Q: Which surface of the target does this binder cover? The target is cellulose synthase from Acetobacteraceae, possibly a single domain of it, and the binder is a minibinder of 64 residues.
Target sequence: MSLFLREFASGFDEQVGQDARNRFLRTVGANMAARLALPRCDTVEELELEINALLSLIGWGQAGLTLDRDRQCLQVRHRGLPRIGALGAPAGYWLAACLAGMYETWIGRQPGAQNDCVMTWRPDQDCPDGTIVLDYGAVQK
Starting binder sequence: SLDWLDRLAVAEAVREAREYARALRDGDGDGDENRRRYDDAVQYLADSRRNNPEDADYFAEVER

Structure prediction before any mutation:
């Protein structure tokens, strides 16, 4: 546990608020993904394998991917995102927006990916096994 | 026409149809569930082909 990280995250939120923090972290995640290029993947199995190889390089846990044909979204179940106390939403996952930025960038750079798809997550979700659930799909207008 | 998520879904449905066809042939697992999943994947592929006639080459490649 790091006192510095807890005070940094808390102070950051006090200075800019959670919405601006999330926008900033999404950009950080996009930049991280740009430095760790994901190869072209043609199946969910390949995508999961390659994403997990990249996550292993930075020690940020692992992903399980499920394609939901009915909802037309790719669900990401991520375990092992570094926690910062009870800060952020979901609680302890202050870094969740960074993860969303990473996945959105990796997936959005796949050949043929649509510009109108985004990663989202529910800030109020329950994380009983340390698993955060994110969804990749079209933005509803 | 098929976007990226649609192409991923088509590829996944082909894989699922092959897996459940094999399981049914070999008698592995729950036969009723395997039949249901097989039928669902095949129906998805049929609907997707019908709705996306311009992507016939992609369907042929994935099913190769």

A: It covers a patch built from several short stretches of the target. Loops supply Arg40 to Thr43, Arg69, Asp70 and Gln110 to Gln114; strands supply Leu67, Gln72, Leu74, Tyr136 and Gly137; helices add Val44, Glu45, Leu47 and Ile107. The binder meets this patch mostly with its first helix. Its Trp4 packs against target Leu47, Ile107, Gln110, Gly112, Ala113 and Tyr136, while Asp3, in the loop before the helix, sits against Gln114. Leu8 packs on Thr43. Around target Arg69 gather the binder's Ala9, Glu16, which forms a salt bridge, and Tyr44 from the second helix. Every structure and every outcome discussed here is computed, and no binding measurement stands behind any of them.

Q: The first candidate carries A9P, in helix 1. How does it compare with the starting design?

A: The substitution is computed to be highly unfavorable, so the starting design remains the running best. Ala9 packs on target Arg69; Pro9 cannot be placed with confidence. Proline fits poorly inside a helix, which probably explains the loss.

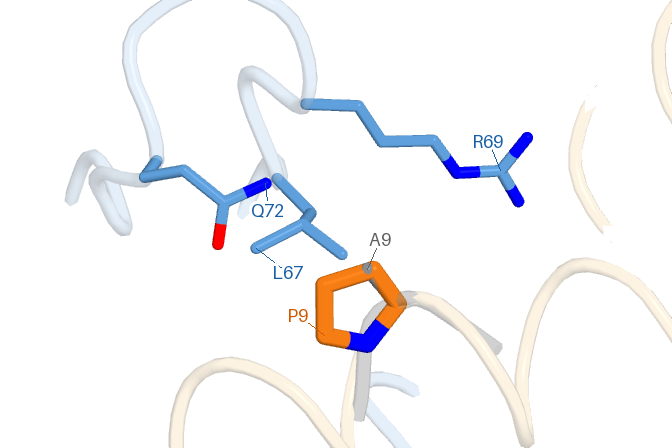
Close-up of A9P near target Leu67, Arg69 and Gln72, with the old side chain in gray, the new one in orange and the target in blue. Here and below, any dashes link polar atoms that lie close in one sampled model; the description keeps to bonds found in a majority of the models.

Q: The next candidate pairs L5Q in helix 1 with D40E in helix 2. What is predicted?

A: Together they are predicted to destabilize the complex strongly, and neither is kept. Leu5 lightly touches a mostly nonpolar area around target Leu67, Leu74, Cys117 and Tyr136, and Asp40 grazes Arg69. Neither replacement has a reliable modelled position. Polar glutamine may suit that area less well than leucine, but the pairing leaves each substitution's share unknown.

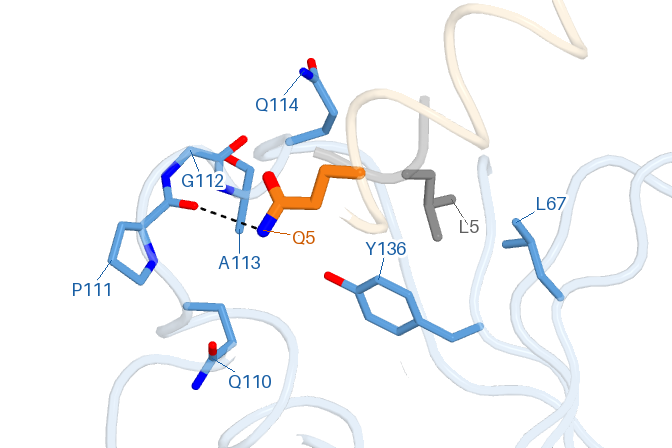
Close-up of L5Q beside target Leu67, Gln110, Pro111, Gly112, Ala113, Gln114 and Tyr136.

Q: What about A9G, at the helix 1 position that faces target Arg69?

A: This is a predicted gain, and A9G is carried forward in the new running best. Gly9 makes only slight contact with target Leu67 and Arg69, where Ala9 packed on the arginine. Meanwhile the binder's Glu12 picks up a salt bridge with Arg69, joining Glu16. The smaller residue may leave more room for that charge pairing.

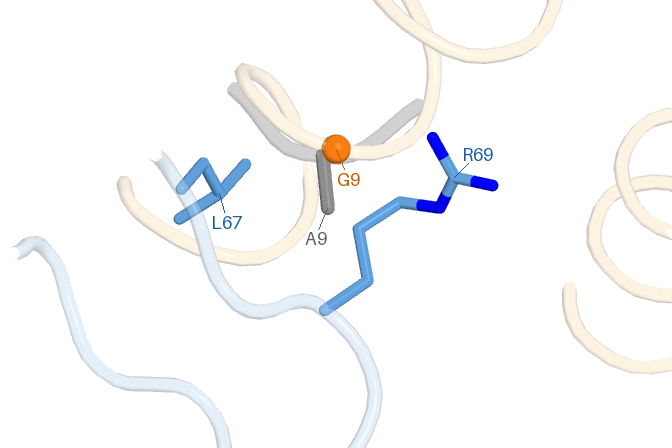
Close-up of A9G with target Leu67 and Arg69.

Q: Next come D3P, in the loop before helix 1, and R7Y, within the helix. How does this pair fare?

A: The pair is expected to reduce affinity greatly, and the running best stands. Asp3 hydrogen-bonds to target Gln114 and packs on it, whereas Arg7 has no steady partner on the target. Neither Pro3 nor Tyr7 is confidently placed. Proline's side chain cannot hydrogen-bond as aspartate's can, a plausible part of the loss, though the two effects cannot be separated.

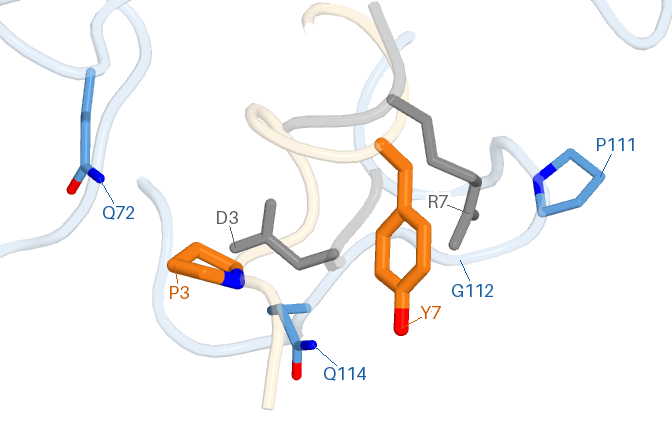
Close-up of D3P and R7Y near target Gln72, Pro111, Gly112 and Gln114.

Q: Then L5V and A11V are made together in helix 1. What happens?

A: A large predicted loss, so neither is adopted. The listed contacts do not explain it: Val5 packs on target Gln72 and Tyr136 just as Leu5 does, and residue 11 lightly touches Asp42 and Thr43 either way. Valine is smaller than leucine and larger than alanine, so fit may matter at either site, but nothing here shows which substitution is responsible.

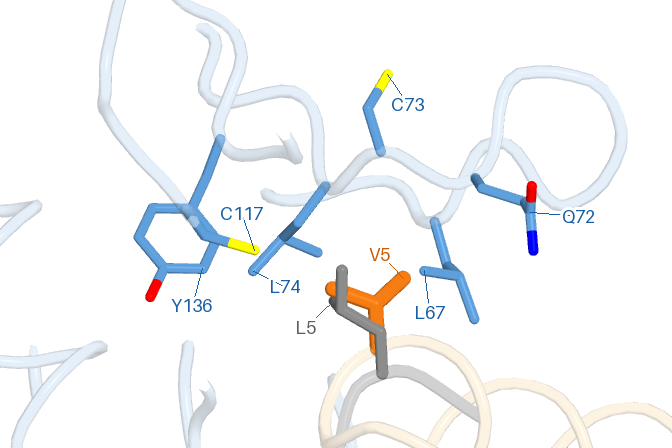
Close-up of L5V with target Leu67, Gln72, Cys73, Leu74, Cys117 and Tyr136.

Q: How does E16S do, further along helix 1?

A: It is computed to be strongly unfavorable, and Glu16 stays. Glu16 forms a salt bridge with target Arg69; Ser16 is left with only a glancing contact. Serine is short and uncharged, so it likely cannot replace the attraction between opposite charges.

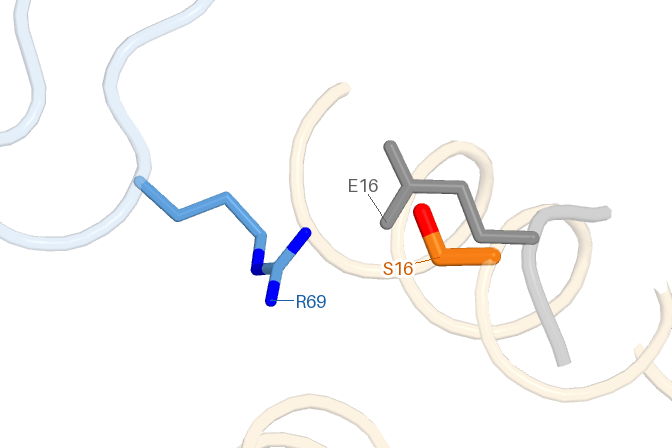
Close-up of E16S beside target Arg69.

Q: And E16Q, at the same position?

A: This candidate is also predicted to destabilize the complex, clearly but less drastically, and it is set aside. Gln16 does hydrogen-bond to target Arg69, yet it has no negative charge, and the salt bridge from the binder's Glu12 disappears as well. A hydrogen bond alone seems a weaker match for the arginine than paired charges.

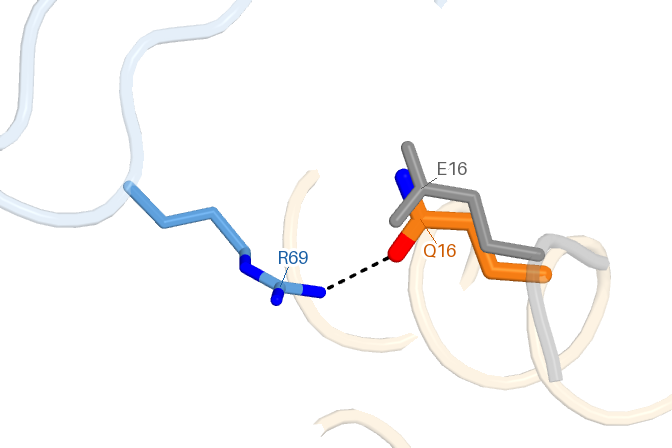
Close-up of E16Q beside target Arg69.

Q: What does D6N do, near the start of helix 1?

A: It is predicted to be essentially neutral, so the running best keeps Asp6. Both Asp6 and Asn6 hydrogen-bond to target Gln72. The unchanged contact fits the unchanged outcome and suggests that a negative charge is not essential here.

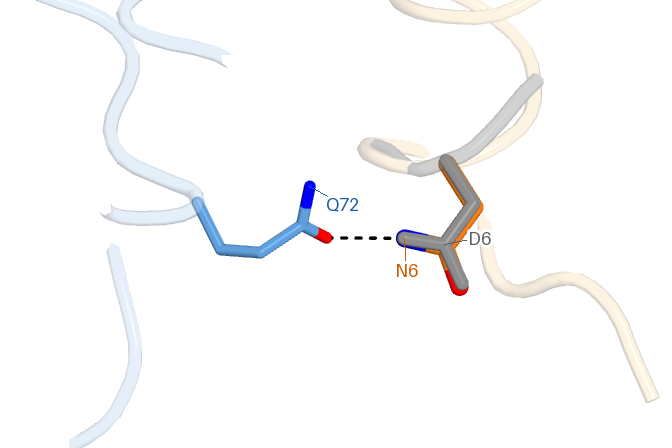
Close-up of D6N beside target Gln72.

Q: Now D3N, in the loop, is combined with D6E in helix 1. What is the result?

A: The combination is expected to enhance affinity, and both substitutions join the running best. The contacts do not reveal why. Asn3 still packs on target Gln114 but lacks the hydrogen bond Asp3 made, and Glu6 only brushes Gln72, to which Asp6 hydrogen-bonded. The gain belongs to the pair; neither substitution can claim it alone.

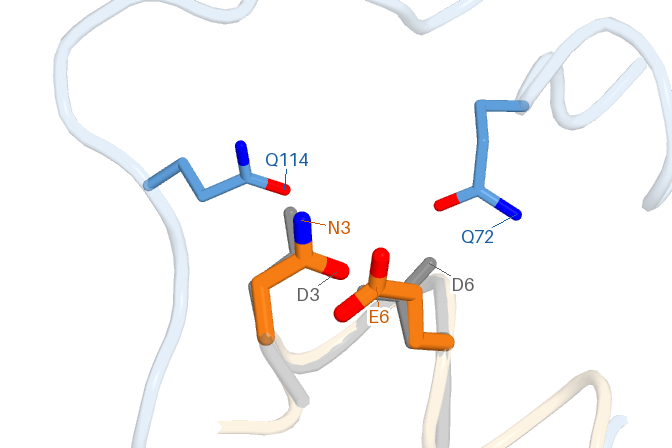
Close-up of D3N and D6E with target Gln72 and Gln114.

Q: Position 16 comes up again, this time with E16Y. How does it compare?

A: It is a predicted loss, and Glu16 is retained. Tyr16 finds no steady contact on the target, and the salt bridges to target Arg69 from both Glu16 and Glu12 are gone. The aromatic ring brings no negative charge to offset them, which is consistent with the glutamine and serine results.

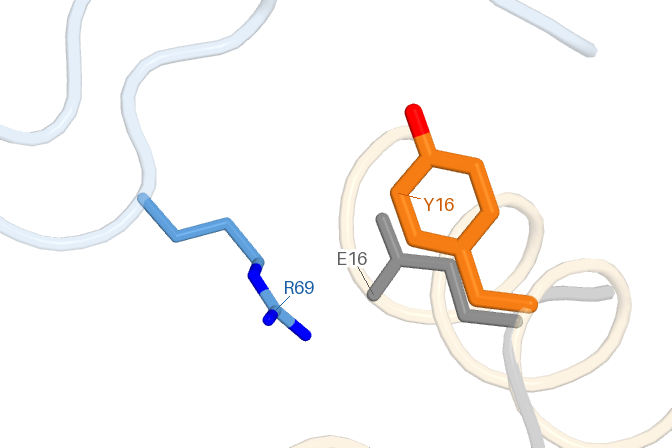
Close-up of E16Y beside target Arg69.

Q: What about E12L, one helical turn earlier?

A: The substitution is computed to be highly unfavorable, and Glu12 remains. Glu12 forms a salt bridge with target Arg69, while Leu12 has no dependable modelled position. Leucine is nonpolar and cannot pair with the arginine's charge, which probably accounts for much of the loss.

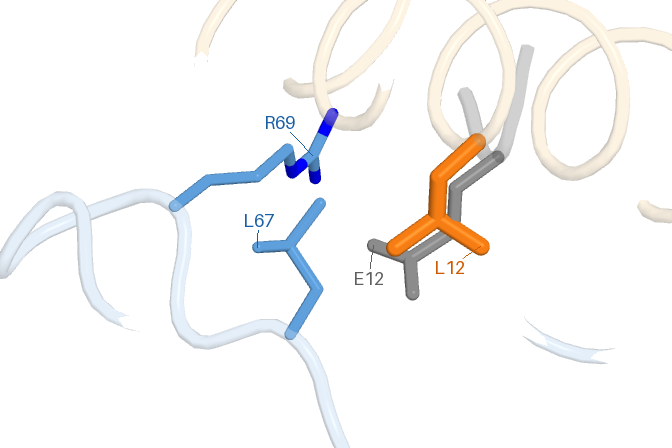
Close-up of E12L near target Leu67 and Arg69.

Q: Between those two glutamates sits residue 13. What does A13F do?

A: It is predicted to destabilize the complex severely, so Ala13 is kept. Phe13 packs on target Arg69, where Ala13 makes only slight contact, but the binder's Leu5 loses its packing on Gln72. The bulk of the ring may disturb the fit elsewhere, outweighing the contact it adds.

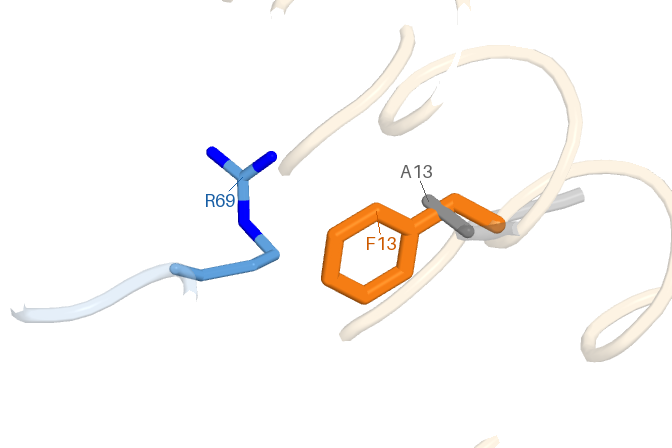
Close-up of A13F beside target Arg69.

Q: Next is W4Y, at the residue with the broadest contact in the starting interface. What is predicted?

A: A gain, and Tyr4 enters the running best. Trp4 packs on target Leu47, Ile107, Gln110, Gly112, Ala113 and Tyr136. Tyr4 gives up Leu47 and Tyr136 but keeps the other four, and its side chain hydrogen-bonds to the backbone of Cys41. There is also a backbone-to-backbone hydrogen bond with Gly112. Tyrosine keeps an aromatic ring and adds a hydroxyl, a combination that seems to suit this mixed surface. The binder's Arg7 now lies near target Arg40, a like-charge pairing that would not be expected to help.

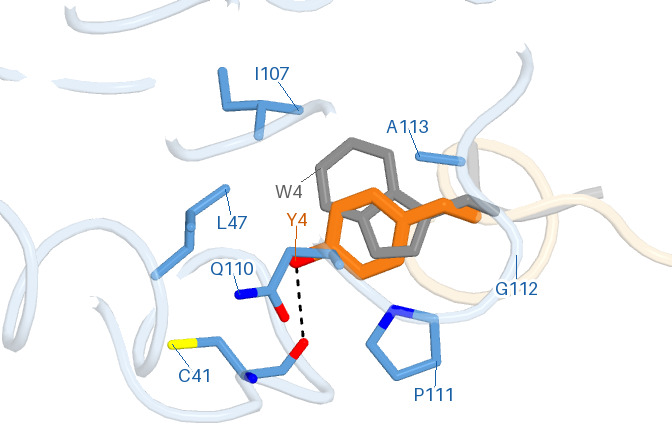
Close-up of W4Y with target Cys41, Leu47, Ile107, Gln110, Pro111, Gly112 and Ala113.

Q: How does A13Y fare, with a different aromatic residue at position 13?

A: It is expected to reduce affinity, and alanine stays once more. Tyr13 packs on target Arg69, and Glu12 gains packing on Leu67 and Arg69. In exchange, Tyr4 loses its packing on Gly112 and Tyr44 loses its packing on Arg69. As with phenylalanine, the larger side chain appears to cost more than its own contact returns.

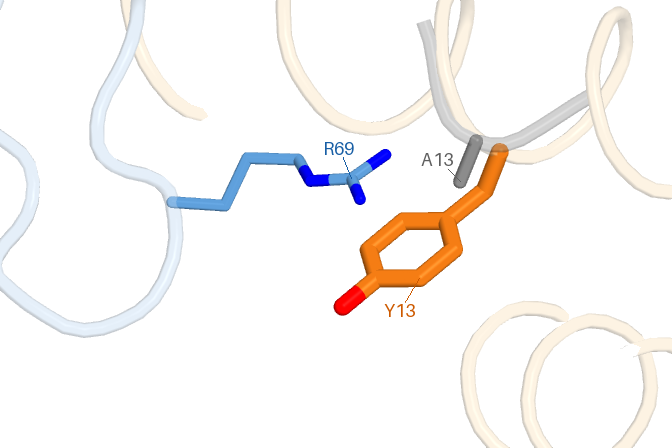
Close-up of A13Y beside target Arg69.

Q: And L8F, in the middle of the helix 1 contact surface?

A: A large predicted loss, so Leu8 is retained. Leu8 packs on target Thr43 and Val44. Phe8 touches those and also Asp42 and Leu47, yet Tyr4 loses its packing on Gly112. More contact does not mean a better fit here, and the ring may simply be too large.

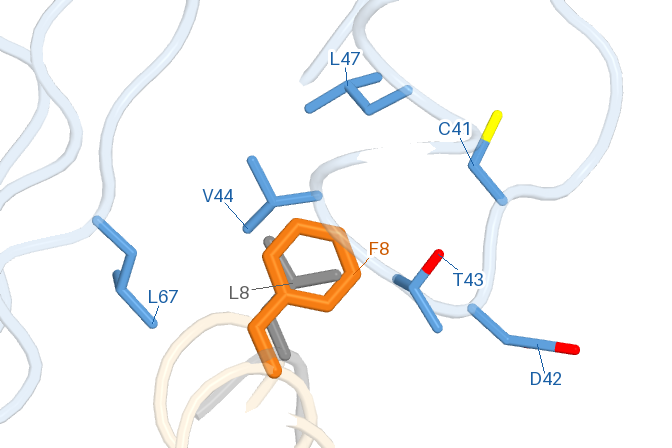
Close-up of L8F near target Cys41, Asp42, Thr43, Val44, Leu47 and Leu67.

Q: What does Y44R do in helix 2?

A: It is computed to be unfavorable, and Tyr44 is kept. Both residues pack on target Arg69, but Arg44 sets one positive charge near another, a likely source of repulsion. Leu5 also loses its packing on Gln72, and Glu6 its backbone hydrogen bond to the same residue. Glu12 gains packing on Val44, and Arg7 is no longer close to Arg40, but neither change rescues the candidate.

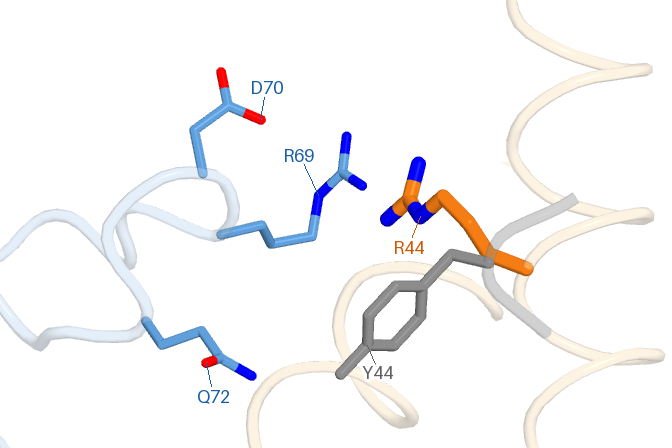
Close-up of Y44R near target Arg69, Asp70 and Gln72.

Q: Then L5E, by itself in helix 1?

A: This one is predicted to destabilize the complex strongly, and the running best keeps Leu5. Glu5 still packs on target Tyr136 but not on Gln72. Glu6 exchanges its backbone hydrogen bond to Gln72 for one from its side chain. A charged residue probably suits this largely nonpolar contact poorly.

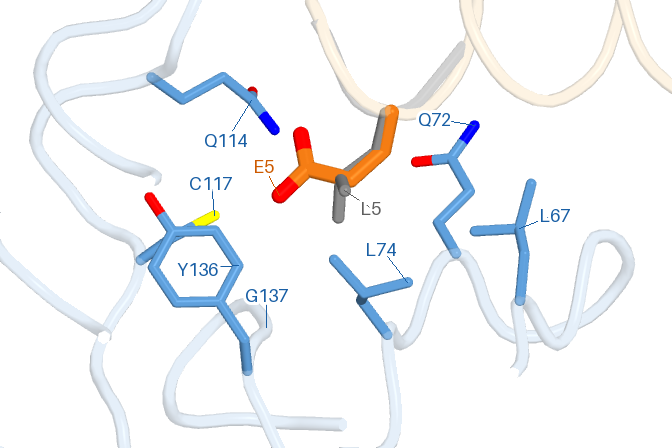
Close-up of L5E with target Leu67, Gln72, Leu74, Gln114, Cys117, Tyr136 and Gly137.

Q: Which design finishes as the overall best?

A: It is the starting design with D3N, W4Y, D6E and A9G, and it is predicted to bind far better than the start.
Final binder sequence: SLNYLERLGVAEAVREAREYARALRDGDGDGDENRRRYDDAVQYLADSRRNNPEDADYFAEVER

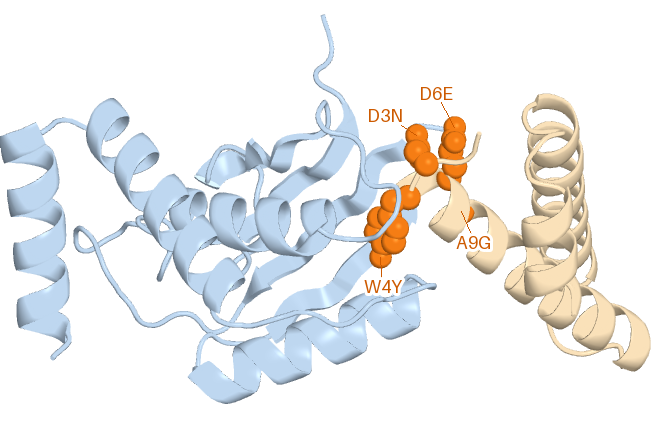
The whole final complex, with the target in pale blue, the binder in pale orange and the side chains that differ from the start as orange spheres.

Q: What, then, does this target want from a binder?

A: The predictions favor a first helix that is acidic where it faces target Arg69 and carries well-fitted nonpolar and aromatic side chains near its start. Glu12 and Glu16 both pair with that arginine. Serine, glutamine and tyrosine all fall short at position 16, as does leucine at 12, so negative charge looks important at both. Tyr44 also rests on Arg69, and the arginine tried there is unfavorable.

At position 4, tyrosine is favored over tryptophan, combining aromatic packing around Ile107 and Gly112 with a hydrogen bond to the backbone of Cys41. Leucine is preferred at position 5, against Gln72 and Tyr136. Glutamate fails there on its own, while the evidence against glutamine and valine is clouded by their partner substitutions. Leucine is also favored over phenylalanine at position 8, beside Thr43 and Val44.

Small residues suit positions 9 and 13: glycine at 9 is favored over alanine, proline there is to be avoided, and large aromatics at 13 are unfavorable despite touching Arg69. Asn3 and Glu6 are favored as a pair, for reasons the contacts leave open. Throughout, the predictions reward matched charge and good fit more than sheer amount of contact.